# Mutating a nanobody against a TfoX N-terminal domain protein

The target was a TfoX N-terminal domain-containing protein from Candidatus Staskawiczbacteria, possibly just one domain of it. Its binding site was largely helical and rich in glutamates, with leucine, isoleucine and tyrosine side chains among them.

Target sequence: MVKDNSFYKYIIYDVLHNIQGITSKSMFGGWGIYKNGKIFAIIIENELYFKESSGNKKYFEHISSHKFSYDRKGKTIEMAYWLVPEELLENRQEIRELLEISIK

Starting nanobody: QVQLVESGGGSVQAGGSLRLSCAASGSTFNIITMGWYRQAPGKQRELVAAITSRGRTRYADFVKGRFTISRDNAKNTVYLQMNSLKPEDTAVYYCKAARYEGNRLLIVDEYWGQGTQVTVSS

Folding the sequences together gives this model.
């Protein structure tokens, strides 16, 4: 049985490379990503979402990002995790700065 | 500087359809997201739909499959196809672009169009 985790590996071993205290756990539908044991991001369907914080909410609103959501019994359930744009993943310094303001 | 020009608004009976367009001009290379917001009388402006430069889309919960946002990158134009329109969709619809400066993707400016009226009668 072979699973394609190439996006997860890209995030953990490239995008977040050399950031201290990063761990991850497999979870239903994807991955949870932690800084010093506290969840700050999730990966679902090859997209990265950052947990909403007072430090990052305005940025995500400015770029008209969206929170992860799913349907359950005809209702849309929204989680407080914002889509990180692909352009940011390609700019390591900027995404690391966003991580810093997100976990404070 | 980015200029946004909306078109395609108008009046339609409930159940009808409209297609909005928003053409961006000026310094468009650094646009990361374009989207549609609406404001009904006495209400706050609210997100309707957004699309990234890479084609990722987002819809407000009230849209629920009735509207489709799309993008023509060659023309720097976004479209909002609005189907199954209801009287509560009556509002001024605004185009928005979010643009970053140089290589500072976290430094973002917003640009807004003048708005186009959409009126849905019962």
């Amino acid at each position: 049985m072979v699973k394609d985790n190439s996006f997860y590996k890209y995030i953990i071993y490239d995008v977040l490379h050399n950031i201290q205290g990063i761990t991850s756990k497999s979870m239903f539908g994807g991955w949870g990503i932690y800084k010093n044991g506290k969840i700050f991001a999730i990966i679902i369907e090859n997209e990265l979402y950052f947990k909403e914080s007072s430090g990052n909410k305005k940025y995500f609103e400015h770029i008209s990002s969206h929170k992860f959501s799913y349907d359950r019994k005809g209702k849309t359930i929204e989680m407080a995790y914002w889509l990180v744009p692909e352009e940011l993943l390609e700019n390591r310094q900027e995404i690391r700065e966003l991580l810093e303001i997100s976990i404070k | 500087q980015v200029q946004l020009v909306e078109s395609g608004g108008g009046s339609v009976q409930a159940g009808g359809s409209l297609r909005l367009s928003c053409a961006a001009s000026g310094s468009t290379f650094n646009i990361i997201t374009m989207g549609w917001y609406r404001q009904a009388p006495g209400k706050q402006r609210e997100l309707v739909a957004a699309i990234t430069s890479r084609g990722r889309t987002r819809y407000a919960d009230f849209v629920k499959g009735r509207f489709t946002i799309s993008r023509d990158n060659a023309k720097n134009t976004v479209y909002l196809q609005m189907n199954s329109l209801k009287p509560e969709d009556t509002a001024v619809y605004y185009c928005k672009a979010a643009r970053y400066e140089g290589n500072r993707l976290l430094i973002v400016d917003e640009y807004w169009g003048q708005g186009t009226q959409v009126t849905v009668s019962s």

Every structure and binding effect described here was computed rather than measured. Residues are numbered sequentially along each chain, without an antibody numbering scheme. Each trial mutated the incumbent, the best nanobody so far, and was compared with it. Residues belong to the nanobody unless assigned to the target.

## Trial 1: Ser53 to Thr, Thr57 to Leu

Mutating Ser53 to Thr and Thr57 to Leu, both in CDR2, weakened predicted binding. Thr53 kept serine's hydrogen bond to target Glu87 and added a backbone one, while position 57 made no lasting contact either way. In CDR3, however, Arg104 lost its salt bridges to target Glu94 and Glu97, which may have outweighed the gains.

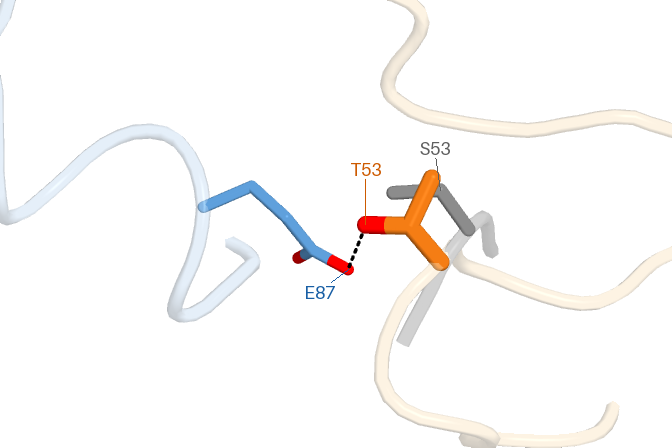
Ser53 to Thr beside target Glu87, with the old side chain gray, the new one orange and target residues blue. Each close-up shows one of several predicted models, with close polar atoms joined by dashes; the description keeps to bonds found in a majority of the models.

## Trial 2: Arg58 to Tyr, Lys96 to Arg

With Arg58 to Tyr in CDR2 and Lys96 to Arg in CDR3, the design was far inferior by the score and could not be placed reliably. Arg58 had rested against target His66, and Lys96 had hydrogen-bonded to target Ser64 and the backbone of target Glu61 and His62. Arginine's broader tip might fit that site poorly, but either mutation could have been responsible.

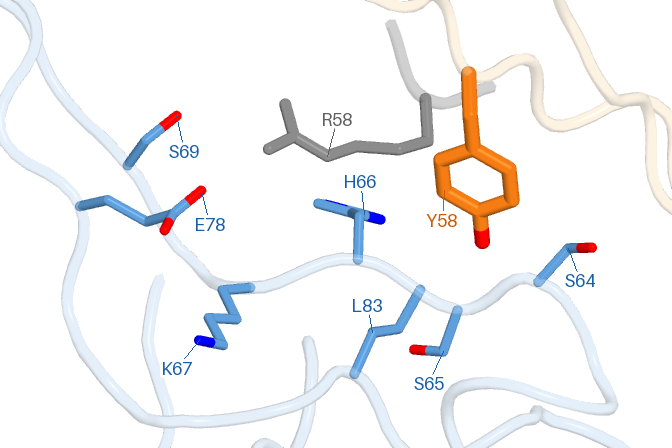
Arg58 to Tyr near target Ser65 and His66.

## Trial 3: Ile32 to Tyr, Arg58 to Asn

Ile32 to Tyr in CDR1, together with Arg58 to Asn, made binding much less likely by the model, and no dependable complex emerged. Ile32 had nestled against target Ile63, Pro85 and Glu87, where a ring may have been too bulky. Asparagine may also have been too short to reach target His66.

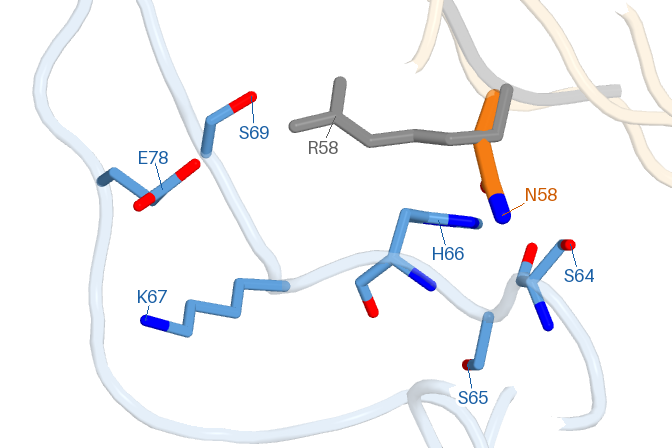
Arg58 to Asn, overlaid on the earlier pose, near target Ser65 and His66.

## Trial 4: Phe29 to Ser, Arg56 to Lys

Phe29 to Ser in CDR1 and Arg56 to Lys in CDR2 strengthened predicted binding, and this design became the incumbent. Position 29 had no persistent target contact before or after. Lys56 kept arginine's packing and salt bridge with target Glu47 but lost the bridge to target Glu86, so the contacts did not explain the gain.

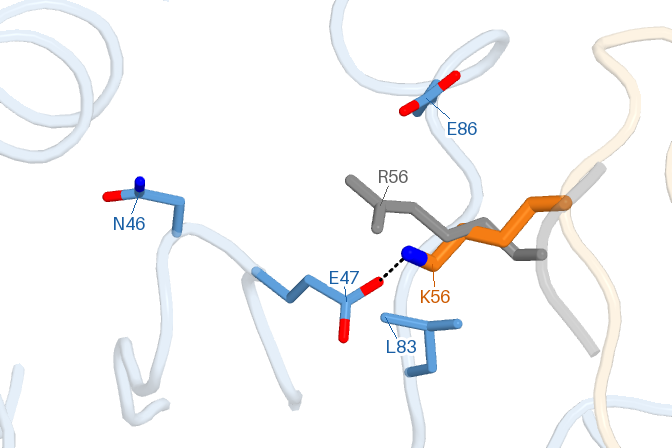
Arg56 to Lys near target Glu47 and Glu86.

## Trial 5: Asp109 to Leu

The Asp109 to Leu variant was predicted to bind more weakly. Neither side chain at this CDR3 position engaged the target steadily. Any effect was presumably indirect, perhaps through the shape of the loop.

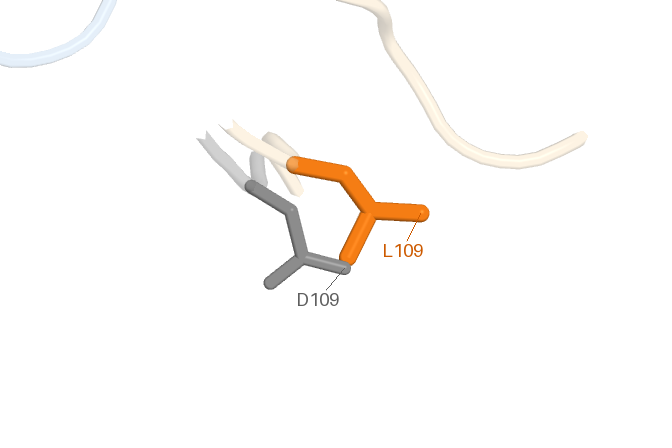
Asp109 to Leu, with no target residue near enough to draw.

## Trial 6: Lys56 to Arg, Arg58 to Lys

Predicted binding was much weaker after Lys56 to Arg and Arg58 to Lys. Arg56 retained the salt bridge to target Glu47 and also touched target Leu83. Lys58, like the arginine before it, lay against target Ser65 and His66 and hydrogen-bonded to the former's backbone. With charge and contacts preserved, the drop had no evident cause.

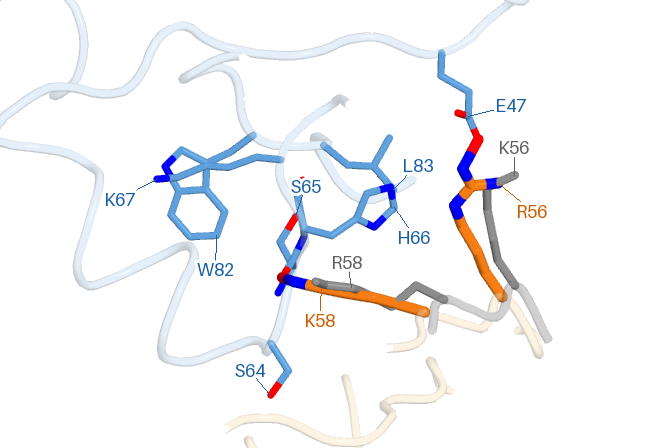
Lys56 to Arg and Arg58 to Lys near target Glu47, Ser65, His66 and Leu83.

## Trial 7: Ile32 to Ala, Leu105 to Ile

Combining Ile32 to Ala with Leu105 to Ile in CDR3 gave a design far inferior by the score. Alanine gave up the contacts with target Ile63, Pro85 and Glu87. Ile105 still met target Glu87, Leu88 and Asn91, and kept its backbone hydrogen bond to target Glu94, but no longer packed against that residue. Lost packing at either position was a plausible cause.

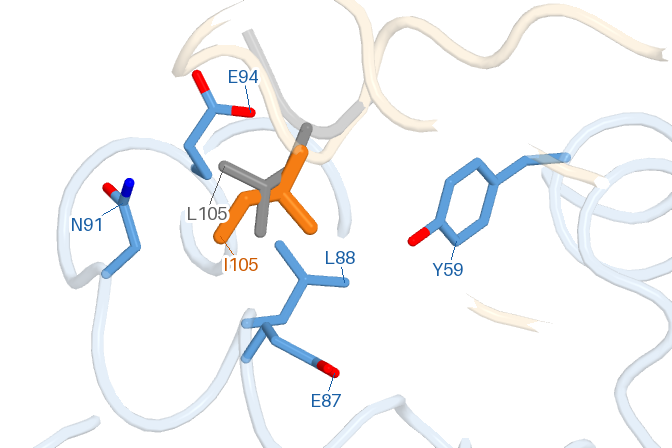
Leu105 to Ile among target Glu87, Leu88, Asn91 and Glu94.

## Trial 8: Lys56 to Asp, Leu106 to Pro

Lys56 to Asp and Leu106 to Pro left the nanobody far less likely to bind, by the model, with its position unresolved. Aspartate put a negative charge where lysine had paired with target Glu47. In CDR3, Leu106 had sat against target Tyr59, Leu88, Glu94, Glu97 and Leu98, with a backbone hydrogen bond to target Glu94. Proline has less reach and no backbone NH to donate, so both mutations were suspect.

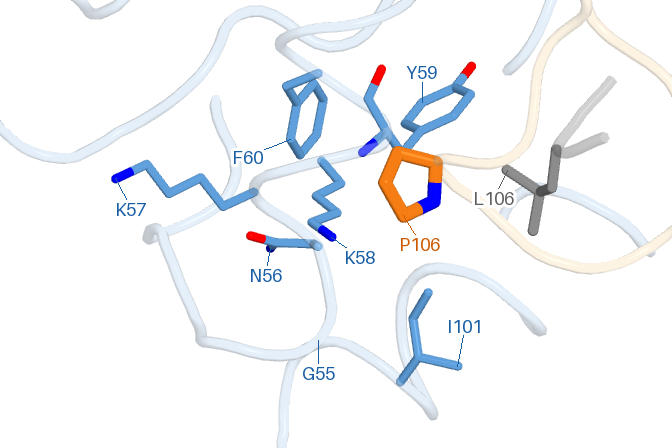
Leu106 to Pro, overlaid on the earlier pose, with target Lys58, Tyr59 and Phe60 among the residues drawn.

## Trial 9: Tyr59 to Val, Asn103 to Lys

The variant carrying Tyr59 to Val in CDR2 and Asn103 to Lys in CDR3 was predicted to bind more tightly and became the incumbent. Position 59 formed no stable contact, and position 103 only grazed target Asn91 and Glu94, both before and after. Extra positive charge may have suited the acidic surface, although neither mutation was tested alone.

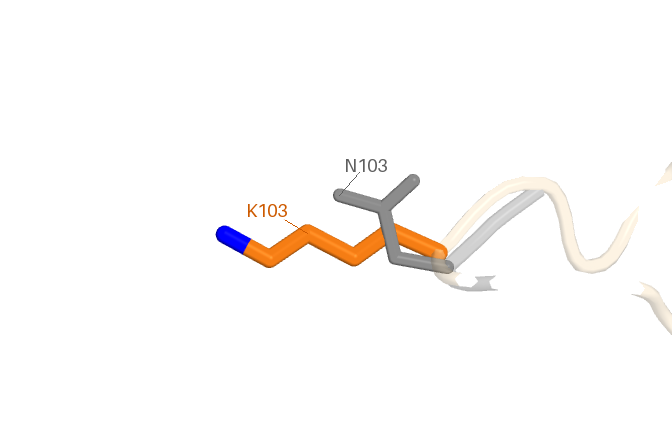
Asn103 to Lys, with no target residue within drawing range.

## Trial 10: Ser53 to Arg

Ser53 to Arg was inferior by the score. Serine had hydrogen-bonded to target Glu87, whereas arginine scarcely reached it, and neighboring Arg54 stopped packing against the same glutamate. A complementary charge apparently could not replace a short, well-placed hydroxyl.

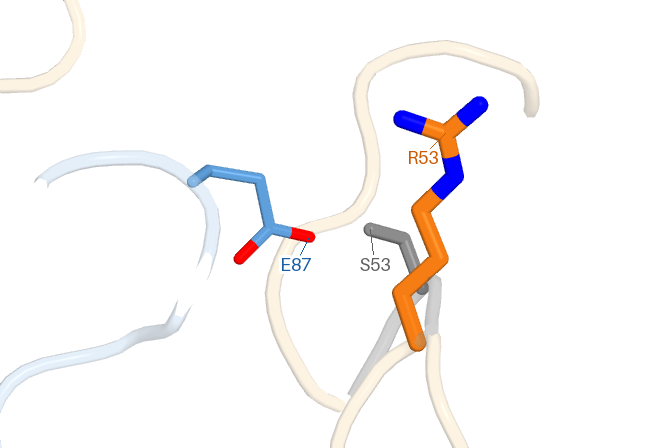
Ser53 to Arg beside target Glu87.

## Trial 11: Ile32 to Leu, Lys96 to Leu

Ile32 to Leu plus Lys96 to Leu greatly weakened predicted binding and left no trustworthy arrangement. Leucine changed the branching of the side chain facing target Ile63, Pro85 and Glu87. At position 96 it removed the amino group that had bonded to target Glu61, His62 and Ser64. That was the more drastic chemical change, but the effects were not separated.

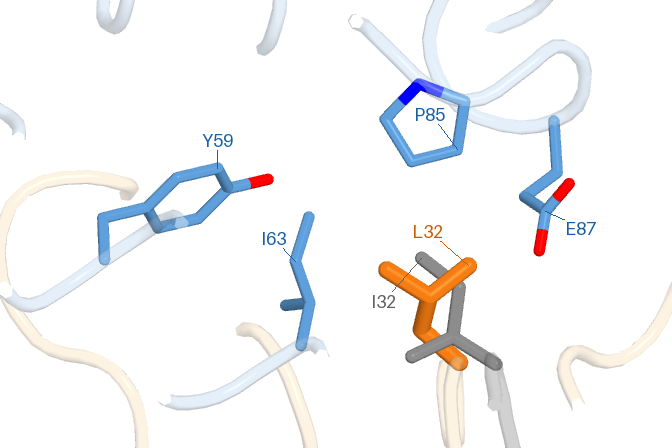
Ile32 to Leu near target Ile63, Pro85 and Glu87.

## Trial 12: Arg54 to Tyr, Leu105 to Phe

By the model, Arg54 to Tyr in CDR2 with Leu105 to Phe was much less likely to bind, and its placement was uncertain. Arg54 had lain along target Glu86 and Glu87 and formed a salt bridge with target Glu90, which tyrosine cannot do. Phenylalanine may also have crowded leucine's place between target Leu88 and Glu94.

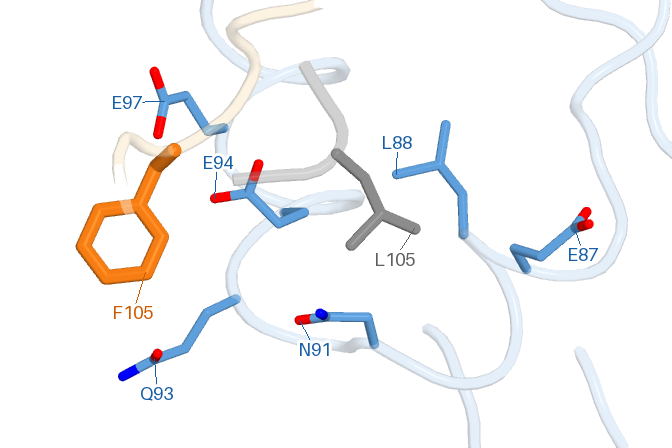
Leu105 to Phe, overlaid on the earlier pose, near target Leu88, Asn91 and Glu94.

## Trial 13: Thr52 to Lys, Leu105 to Gly

A design with Thr52 to Lys in CDR2 and Leu105 to Gly was predicted to bind far more weakly and found no convincing fit. Thr52 had no regular contact to lose, though lysine added length and charge. Glycine removed the side chain that had met target Glu87, Leu88, Asn91 and Glu94, and may have loosened CDR3.

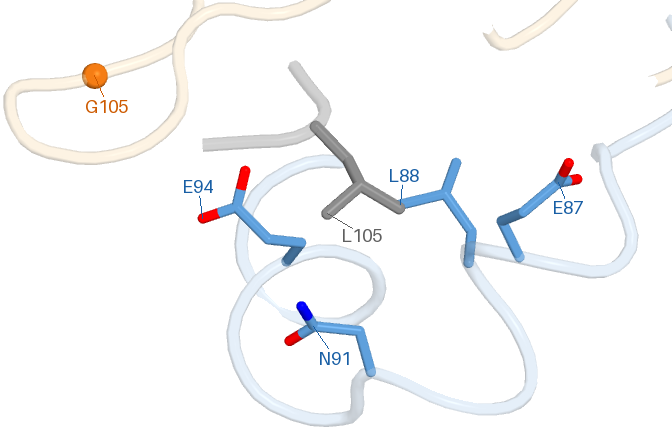
Leu105 to Gly, overlaid on the earlier pose, near target Glu87, Leu88 and Glu94.

## Trial 14: Thr52 to Tyr

Thr52 to Tyr was superior by the score and became the incumbent. Where threonine had made no sustained contact, tyrosine packed against target Leu83 and Pro85 and hydrogen-bonded to the backbone of target Ser64. A ring tipped with a hydroxyl seemed to suit this greasy patch with a polar edge. Ser53 and Arg54 gained backbone hydrogen bonds to target Glu87, as did Leu105 to target Tyr59. In exchange, Ile32 lost touch with target Ile63 and Pro85, and Leu105 with target Asn91.

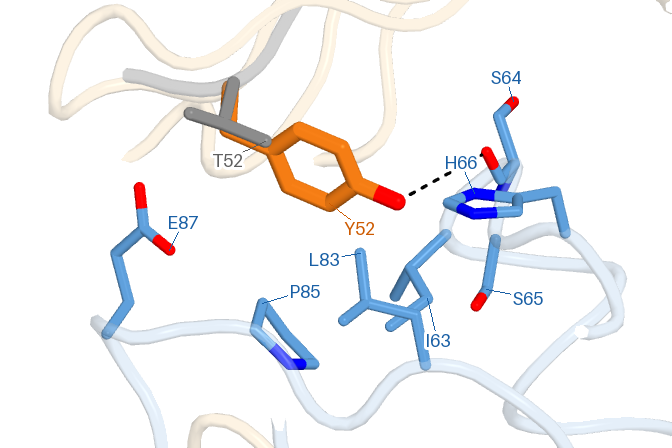
Thr52 to Tyr near target Ser64, Leu83 and Pro85.

## Trial 15: Ser53 to Asn

Predicted binding weakened with Ser53 to Asn. Serine's side-chain and backbone hydrogen bonds to target Glu87 gave way to a glancing contact. Arg54 also lost its hold on that glutamate, and Tyr52 shifted from target Pro85 toward target Ser65. The larger amide probably displaced the loop.

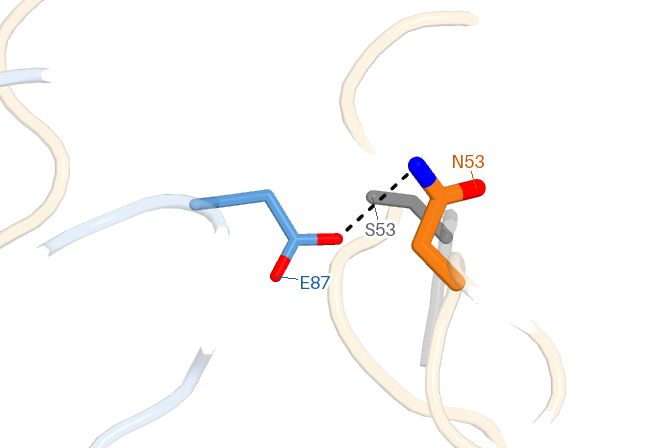
Ser53 to Asn beside target Glu87.

## Trial 16: Tyr52 to Thr, Lys56 to Arg

Reverting Tyr52 to Thr and Lys56 to Arg made binding less likely by the model. Arg56 kept lysine's salt bridges, by then to target Glu47 and Glu86. Thr52 lost tyrosine's contacts, and the backbone hydrogen bonds from Ser53 and Arg54 to target Glu87 disappeared. This largely mirrored trial 14, suggesting that the missing ring mattered.

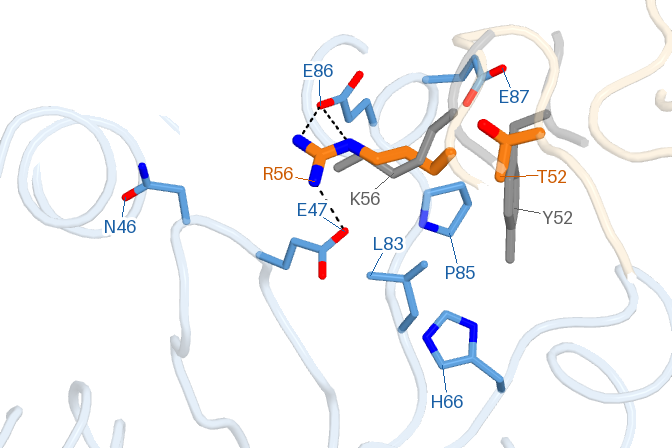
Tyr52 to Thr and Lys56 to Arg near target Glu47, Leu83, Pro85 and Glu86.

## Trial 17: Ala98 to Glu, Arg104 to Glu

Ala98 to Glu and Arg104 to Glu, both in CDR3, were together far inferior by the score and yielded no credible binding mode. Ala98 had only brushed target His62 and Ile63, but Arg104 had formed salt bridges with target Glu94 and Glu97. Charge reversal there probably turned attraction into repulsion, and Glu98 may have compounded it.

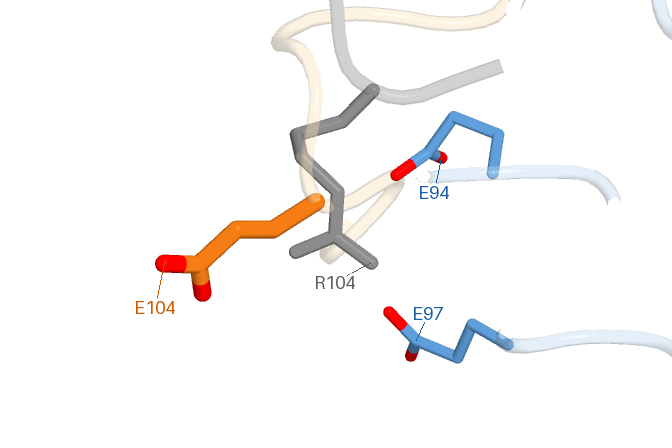
Arg104 to Glu, overlaid on the earlier pose, near target Glu94 and Glu97.

## The final design and what the target wants

The best design came from trial 14 and carried Phe29 to Ser, Thr52 to Tyr, Arg56 to Lys, Tyr59 to Val and Asn103 to Lys. Its predicted binding was far stronger than the starting nanobody's, and its interface was modelled with confidence.

Final nanobody: QVQLVESGGGSVQAGGSLRLSCAASGSTSNIITMGWYRQAPGKQRELVAAIYSRGKTRVADFVKGRFTISRDNAKNTVYLQMNSLKPEDTAVYYCKAARYEGKRLLIVDEYWGQGTQVTVSS

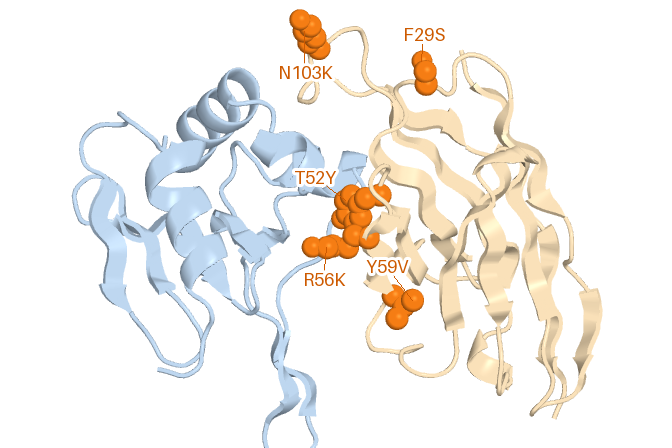
The final complex, with the target pale blue, the nanobody pale orange and side chains differing from the start as orange spheres.

The clearest evidence came from single mutations. The predictions favored tyrosine at 52, covering target Leu83 and Pro85, and a small serine at 53, bonding to target Glu87. They also favored keeping Asp109, for reasons the contacts did not reveal.

Paired mutations gave less certain guidance. The predictions favored positive side chains facing the target's glutamates: Arg54 by Glu90, Lys56 and Arg58 by Glu47, and Arg104 by Glu94 and Glu97. They also favored keeping Lys96 as a donor to the target backbone, Ile32 for packing, and Leu105 and Leu106 against the patch around target Leu88. On this evidence, the changes to avoid were acidic residues facing those glutamates, arginine or asparagine at 53, and reshaping the aliphatic side chains at 32, 105 and 106.